# Minibinder design against a DUF1330 domain-containing protein from Mycobacteriaceae

Target sequence: MSCYFLAVVDKHDRQRYADYSKANVRLLSGLDVKVLAVTDDVNVHEGEFDATTVVLLEFPDDREFRRWFDSEQYSAVKPIRLESSTAKFAVTFGEDA

Starting binder: ESDAKELAKRLDIAESKLEAAKNGSEEEAISVMEQLLQFALQFASVAKNSAELRELIEQLLDKFDEVMDEIDRRRRRRQ

Modelled complex:
């Protein structure tokens, strides 16, 4: 049973976004999470993909996802992501989401 | 164990790439930083259970900070 987090993001300040990514290296290292994808190398087979980055994470359940997403540490760096990119969407799904 | 030792080697190589990127163009430095952060993120959960890997990741992030400071310093001089 899993809680998947999927985000599709258009980076427009790559240096600033890298600061945000660095913070997540530390945060995710302390959590029970599988990083299934963090990539700018996207192959489009149908439809349109007007973004730069795909992030796919797998948490065991919503509680572990919230330990990241609702943390004070993530809240402190979330403005950096918002200043440096546009999320097309950021969603969770799965049986324990 | 064997995978952890391979990751440790890759982290050491990554740190060397960041050090070299300090002398490259701003675009090259940003690209190297992006690639190495994507790499570090993919192995974050493996590092959770290895003090050695966590320490190597922190060394890599320290080098990342040095590269970022150099980019910022160059940008300030251009203004």
């Amino acid at each position: 049973m899993s809680c998947y987090f999927l985000a599709v993001v258009d980076k427009h300040d790559r240096q600033r976004y890298a600061d945000y990514s660095k913070a997540n290296v530390r945060l995710l290292s302390g959590l029970d999470v599988k990083v299934l994808a963090v990539t700018d190398d996207v192959n489009v087979h149908e439809g349109e993909f007007d973004a730069t980055t795909v992030v796919l994470l797998e948490f065991p359940d919503d509680r572990e996802f919230r330990r990241w997403f609702d943390s004070e540490q993530y809240s402190a760096v979330k403005p950096i992501r918002l200043e440096s990119s546009t999320a097309k969407f950021a969603v969770t799904f799965g049986e324990d989401a | 164990e064997s995978d952890a030792k391979e990751l440790a080697k890759r982290l050491d190589i990554a740190e060397s790439k960041l050090e070299a990127a300090k002398n490259g163009s701003e675009e090259e430095a940003i690209s190297v930083m992006e690639q190495l952060l994507q790499f570090a993120l993919q192995f974050a959960s493996v590092a959770k259970n290895s003090a050695e890997l966590r320490e190597l990741i922190e060394q890599l992030l320290d080098k990342f900070d040095e590269v970022m400071d150099e980019i910022d310093r160059r940008r300030r001089r251009r203004q």

All structures and binding outcomes described here were computed by a prediction model, and none was measured.

## Q38E, D72F and R75N

The variant with Q38E, D72F and R75N ranked lower than the starting design and was dropped. Binder Gln38 had hydrogen-bonded to target Asp40, whereas glutamate put a like charge beside it. The other two changes removed hydrogen bonds to target Gln15. Charge repulsion and lost polar contacts may both have contributed.

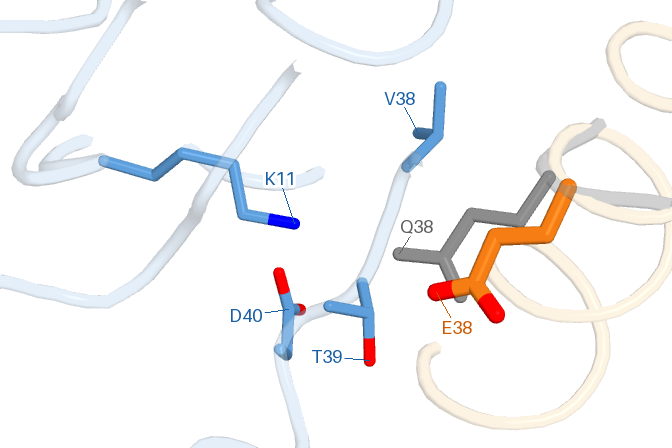
Q38E, with the old side chain in gray, the new one in orange, and target Lys11, Val38, Thr39 and Asp40 in blue. The close-ups each come from a single predicted structure, whose polar contacts are dashed; the discussion ignores those that don't recur across predictions.

## L41M, A44L and K48R

Together, L41M, A44L and K48R scored above the start and gave the new working design. In the binder's second helix, flexible Met41 kept target Asn24 and Val25, and traded Val38 for Ser21 and Val35. Leu44 laid a larger hydrophobic side chain against target Leu28 and Ser29. Arg48 hydrogen-bonded to the backbone of target loop residue Leu31, where lysine had only packed. Any of the three could have helped.

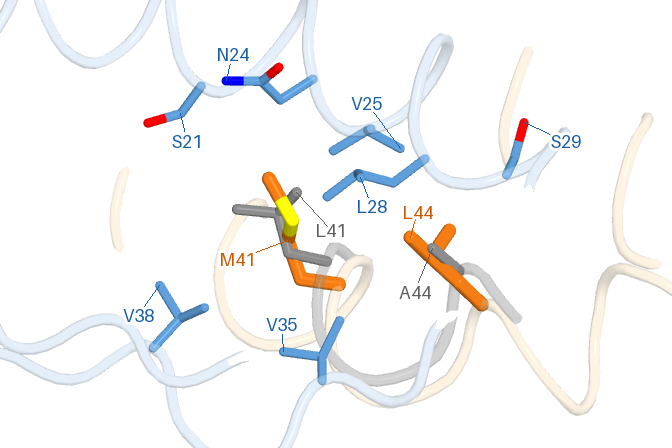
L41M and A44L with target Ser21, Asn24, Val25, Leu28, Ser29, Val35 and Val38.

## I30V and D65E

The predicted effect of I30V with D65E was negative. Binder Val30 still touched target Arg14 and Gln15, but nearby binder Glu27 lost its salt bridge to Arg14. The longer Glu65 kept the bridge to target Lys22 while approaching target Asp19, a possible source of repulsion.

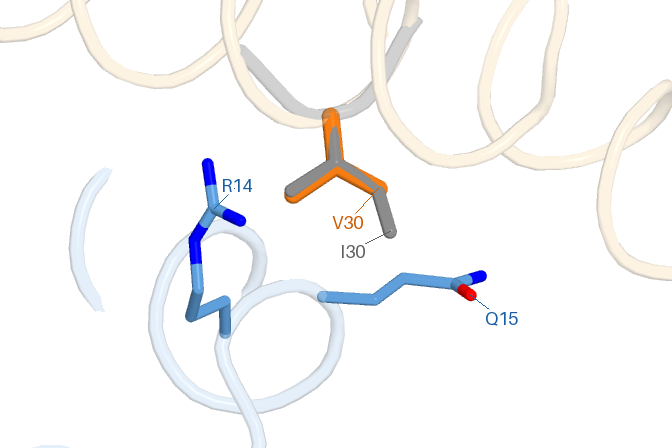
I30V beside target Arg14 and Gln15.

## Q42R and M68N

Q42R with M68N ranked higher, and both changes entered the working design. In the binder's third helix, Met68 had packed against target Gln15 and Asp19. Asparagine hydrogen-bonded to both, plausibly a better match for this polar patch. Binder position 42 only grazed the target before and after, though its contribution was not tested separately.

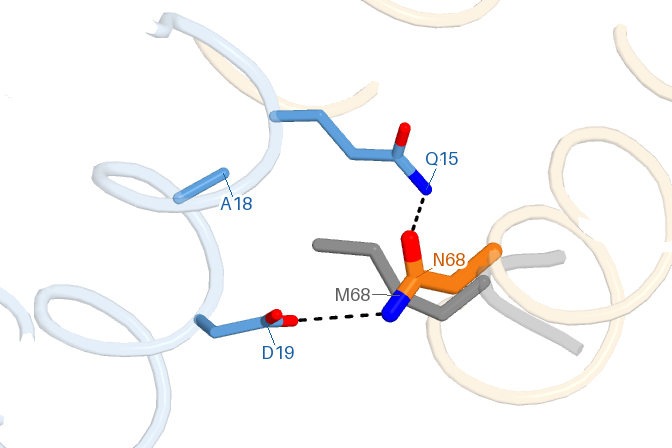
M68N with target Gln15, Ala18 and Asp19.

## M33L and D65N

A variant carrying M33L and D65N scored below the working design. Binder position 33 lost a faint contact with target Ala18, and position 65 exchanged its salt bridge to target Lys22 for a neutral hydrogen bond. These modest differences did not reveal which change was responsible.

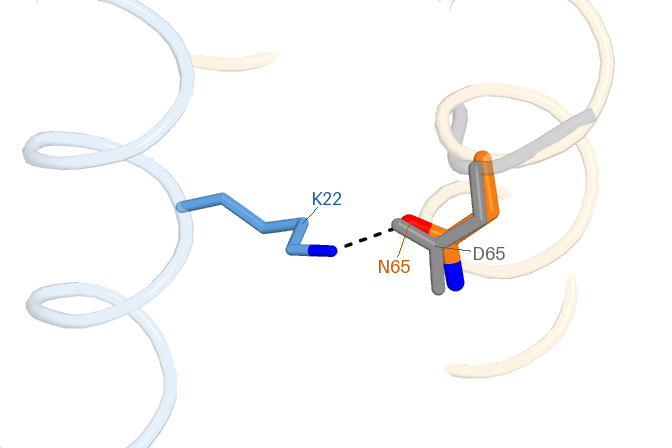
D65N beside target Lys22.

## N23G, M41A and L44A

Combining N23G, M41A and L44A was predicted to be damaging. Binder Ala41 barely reached target Val25, Val35 and Val38, all of which methionine had covered in the working design. Ala44 still met target Leu28 and Ser29, but with less bulk, and binder position 23 had no steady contact either way. Thinner hydrophobic packing was a plausible cause.

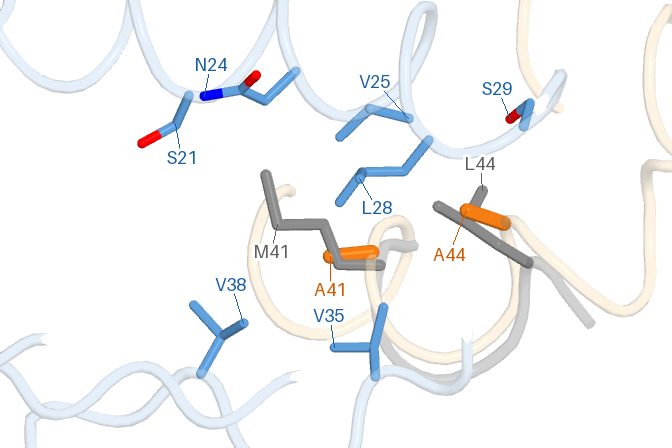
M41A and L44A with target Ser21, Asn24, Val25, Leu28, Ser29, Val35 and Val38.

## L44A, S50N and L61A

L44A, S50N and L61A were together expected to reduce affinity. Binder Leu61 had rested on target Lys22, Val25 and Arg26, and alanine reached only Lys22. Binder position 44 kept its partners with a smaller side chain, while loop position 50 stayed off the interface. Shortening two leucines probably left the target helix less well covered.

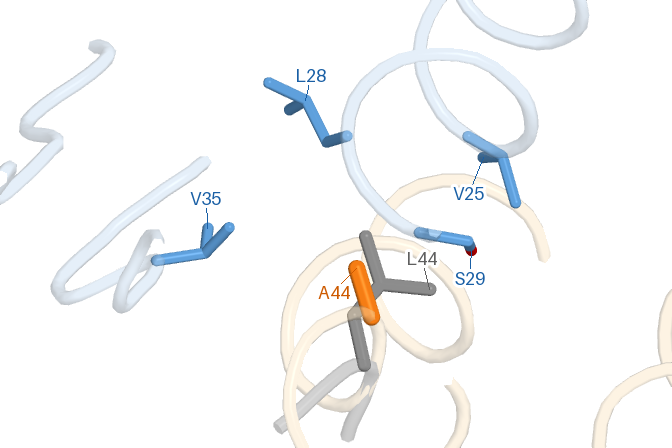
L44A with target Val25, Leu28, Ser29 and Val35.

## R42N, R48L and L61I

The variant with R42N, R48L and L61I ranked far lower. Binder Leu48 packed on target Ser29 but could not replace arginine's hydrogen bonds to the backbone of target Leu31 and Val33. Binder Ile61, which branches closer to the main chain than leucine, lost target Val25, and Asn42 remained marginal. Losing the loop anchor and the valine contact together may explain the large drop.

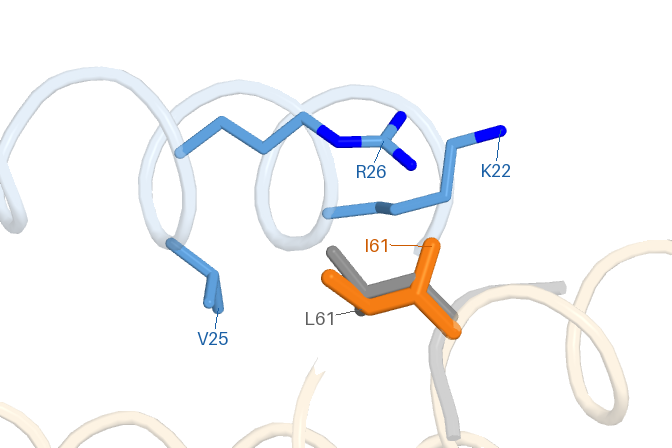
L61I with target Lys22, Val25 and Arg26.

## Q38I, F64D and N68S

Q38I, F64D and N68S scored below the working design. Binder Ile38 kept the packing on target Val38, and Ser68 hydrogen-bonded to target Gln15, Arg16 and Asp19. Binder Asp64 gained a salt bridge to target Lys22 but lost phenylalanine's contact with target Ala18. The added polar bonds may not have repaid the loss of the aromatic ring.

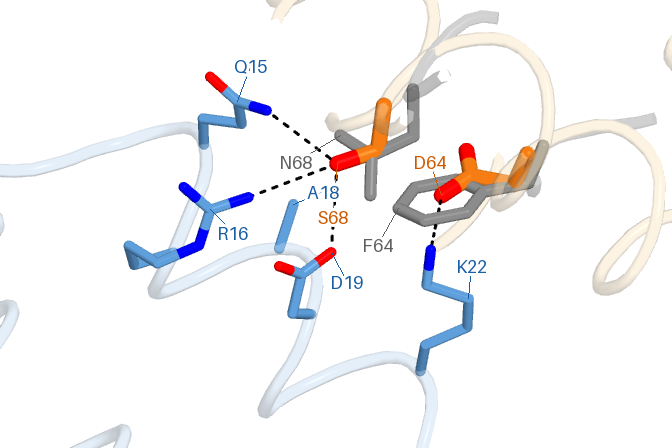
N68S and F64D with target Gln15, Arg16, Ala18, Asp19 and Lys22.

## R10Q, M41A and F64V

For R10Q, M41A and F64V, the predicted effect was negative. Binder position 10 had no steady target contact, and Ala41 again only brushed the target valines. Binder Val64 hardly touched target Lys22 and missed Ala18, suggesting that hydrophobicity without reach was insufficient there.

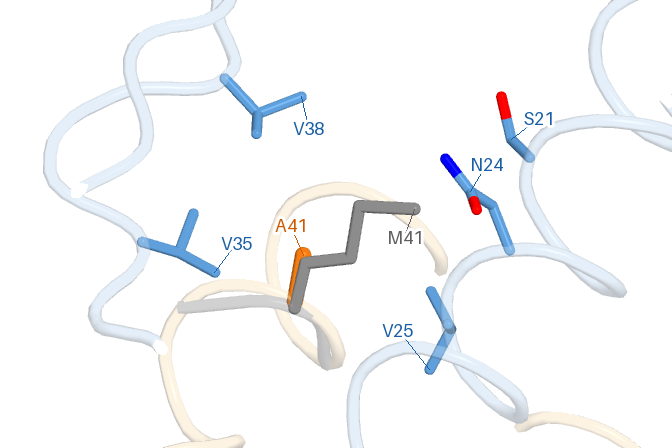
M41A with target Ser21, Asn24, Val25, Val35 and Val38.

## L37E, I57V and D72H

With L37E, I57V and D72H, the binder scored far below the working design. Its Leu37 had packed on target Ala18, Ser21 and Lys22. Glutamate kept only Ser21 and formed no salt bridge, so an unpaired charge in the middle of the interface was a likely cost. Binder Val57 lost a faint contact with target Val25, while His72 hydrogen-bonded to target Gln15 and Asp19.

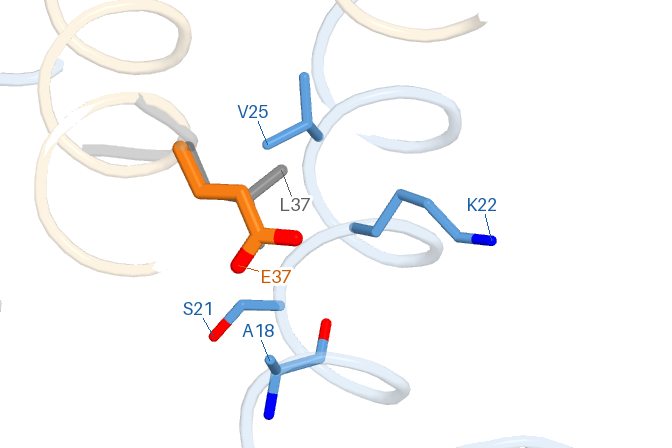
L37E with target Ala18, Ser21, Lys22 and Val25.

## L44F, L61D and D72N

L44F, L61D and D72N were predicted to be severely damaging. Despite its size, binder Phe44 lost target Leu28. Binder Asp61 formed salt bridges to target Lys22 and Arg26 but gave up Val25, and Asn72 kept the hydrogen bond to target Gln15. The nonpolar contacts were apparently worth more than the new charge pairs.

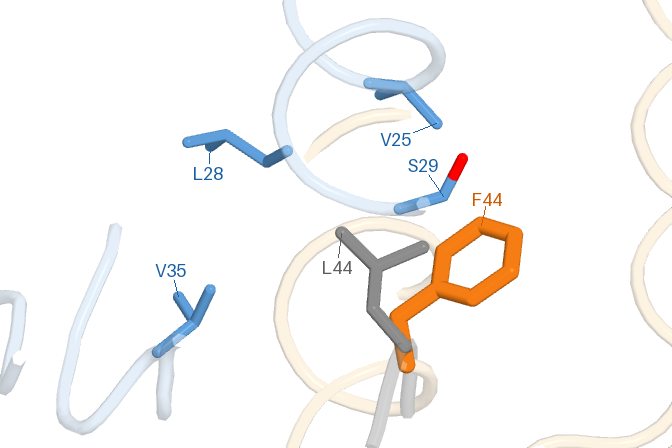
L44F with target Val25, Leu28, Ser29 and Val35.

## M41A and R75K

M41A with R75K ranked about level, and the working design was kept. Binder Ala41 packed only on target Val35, but binder Leu44 now reached target Val25, perhaps compensating. Binder Lys75 retained the hydrogen bond to target Gln15, although near the like charge of target Arg16. Methionine at position 41 thus appeared dispensable here, so the earlier losses could not be blamed on M41A alone.

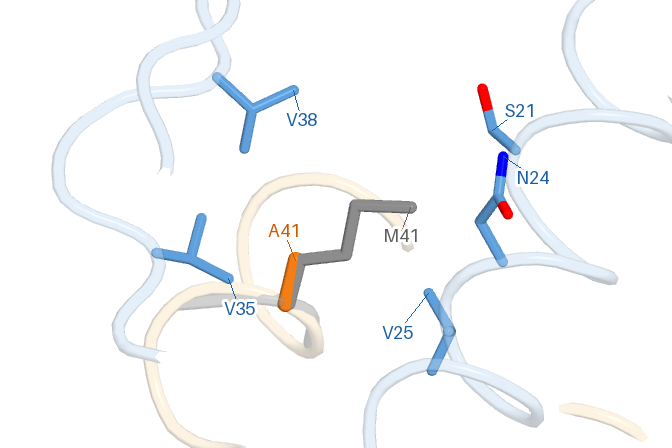
M41A with target Ser21, Asn24, Val25, Val35 and Val38.

## E27K and E58T

The pair E27K and E58T was expected to reduce affinity. Binder Glu27 and Glu58 had formed salt bridges with target Arg14 and Arg26, respectively, and neither replacement made a steady contact. This suggested that at least one of these arginines needed its acidic partner.

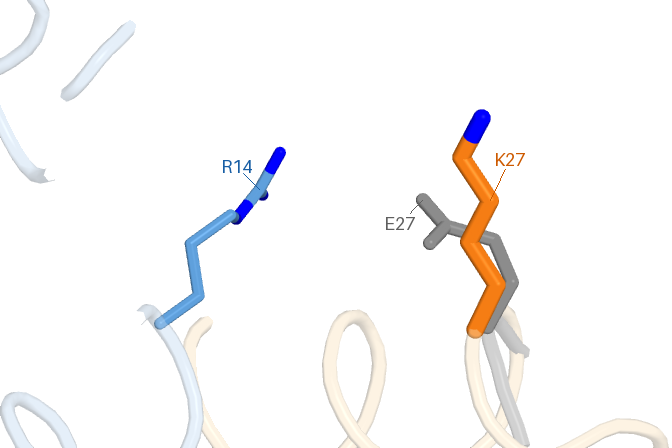
E27K near target Arg14.

## L36S, L37M and D65N

L36S, L37M and D65N were predicted to be advantageous and were carried into the working design. Binder Met37 kept target Ser21 and Lys22 but lost Ala18, Asn65 hydrogen-bonded to Lys22, and position 36 had no steady contact before or after. Elsewhere, binder Ala40 gained target Val25 and binder Phe64 gained target Asp19. These shifts did not clearly explain the gain, and D65N had already appeared in a lower-ranking variant.

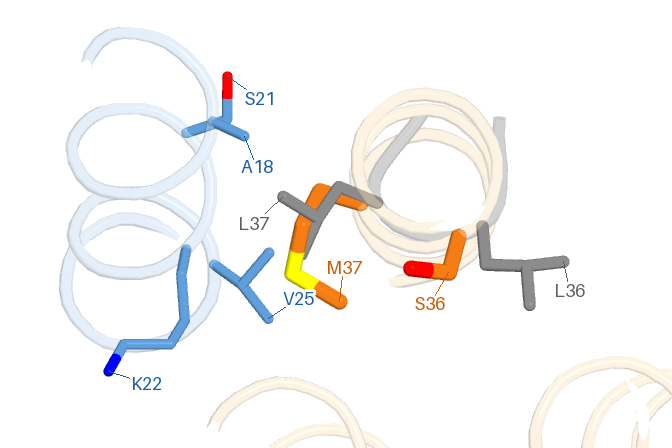
L37M and L36S with target Ala18, Ser21, Lys22 and Val25.

## Q35K and M37L

Q35K with the reversal M37L was predicted to be tolerated, leaving the working design unchanged. Binder position 35 stayed off the interface. Binder Leu37 recovered target Ala18, while the contacts just gained by Ala40 and Phe64 disappeared. Leucine and methionine seemed about equally suitable.

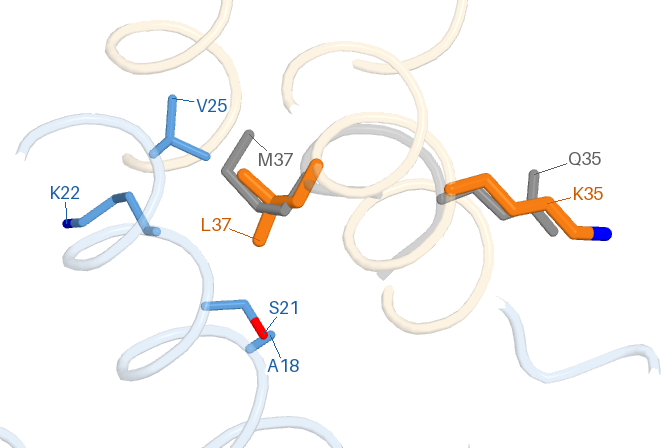
M37L and Q35K with target Ala18, Ser21, Lys22 and Val25.

## F64V, R75K and R77A

The variant with F64V, R75K and R77A ranked lower. Binder Phe64 had covered target Ala18, Asp19 and Lys22, and valine held none of them. Binder Gln38 also lost its hydrogen bond to target Asp40. Since binder Lys75 still bonded to target Gln15 and position 77 had no steady contact, the missing ring was the likeliest cause.

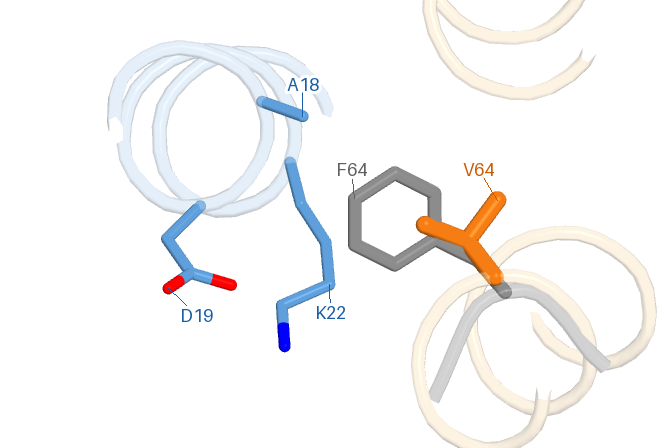
F64V with target Ala18, Asp19 and Lys22.

## N23G, S45G and N65D

N23G, S45G and N65D scored about the same as the working design and were not adopted. Binder positions 23 and 45 had no steady contacts before or after. Binder Asp65 restored the salt bridge to target Lys22 without evident benefit, suggesting that a neutral hydrogen bond served as well.

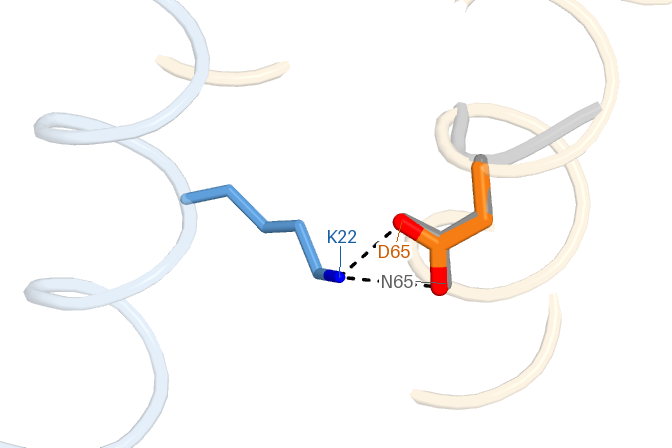
N65D beside target Lys22.

## The final design and what the predictions favor

The best design overall was the working design formed by adding L36S, L37M and D65N to L41M, A44L, K48R, Q42R and M68N. It ranked far higher than the start, and its interface was predicted with confidence.

Final binder: ESDAKELAKRLDIAESKLEAAKNGSEEEAISVMEQSMQFAMRFLSVARNSAELRELIEQLLDKFNEVNDEIDRRRRRRQ

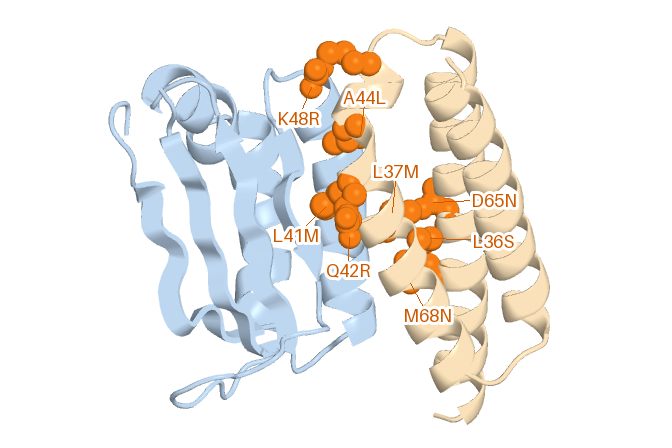
The final complex, with the target in pale blue, the binder in pale orange and the side chains that differ from the start as orange spheres.

The predictions favored nonpolar side chains from the binder's second and third helices along the target helix from Ala18 to Ser29. That meant leucine or methionine at binder position 37, leucine at 44 and 61, and phenylalanine at 64. Methionine at 41 covered target Val25 and Val38, though alanine was tolerated in one variant.

Around this core, the favored binder had Glu27 and Glu58 facing target Arg14 and Arg26, Arg48 bonding to the target loop backbone at Leu31 and Val33, and asparagine or aspartate at 65 facing target Lys22. Binder Asn68, Asp72 and Arg75 surrounded target Gln15 with hydrogen bonds. Binder Glu34 paired with target Lys11 and Arg14 throughout the start and final models, but was never varied.

The predictions argued against acids at binder positions 37, 61 and 64, even where salt bridges formed, and against shrinking 44, 61 or 64. Phenylalanine at 44, isoleucine at 61, leucine at 48 and added negative charge near target Asp19 or Asp40 also appeared only in lower-ranking variants. Because every variant combined changes, these preferences remain inferences.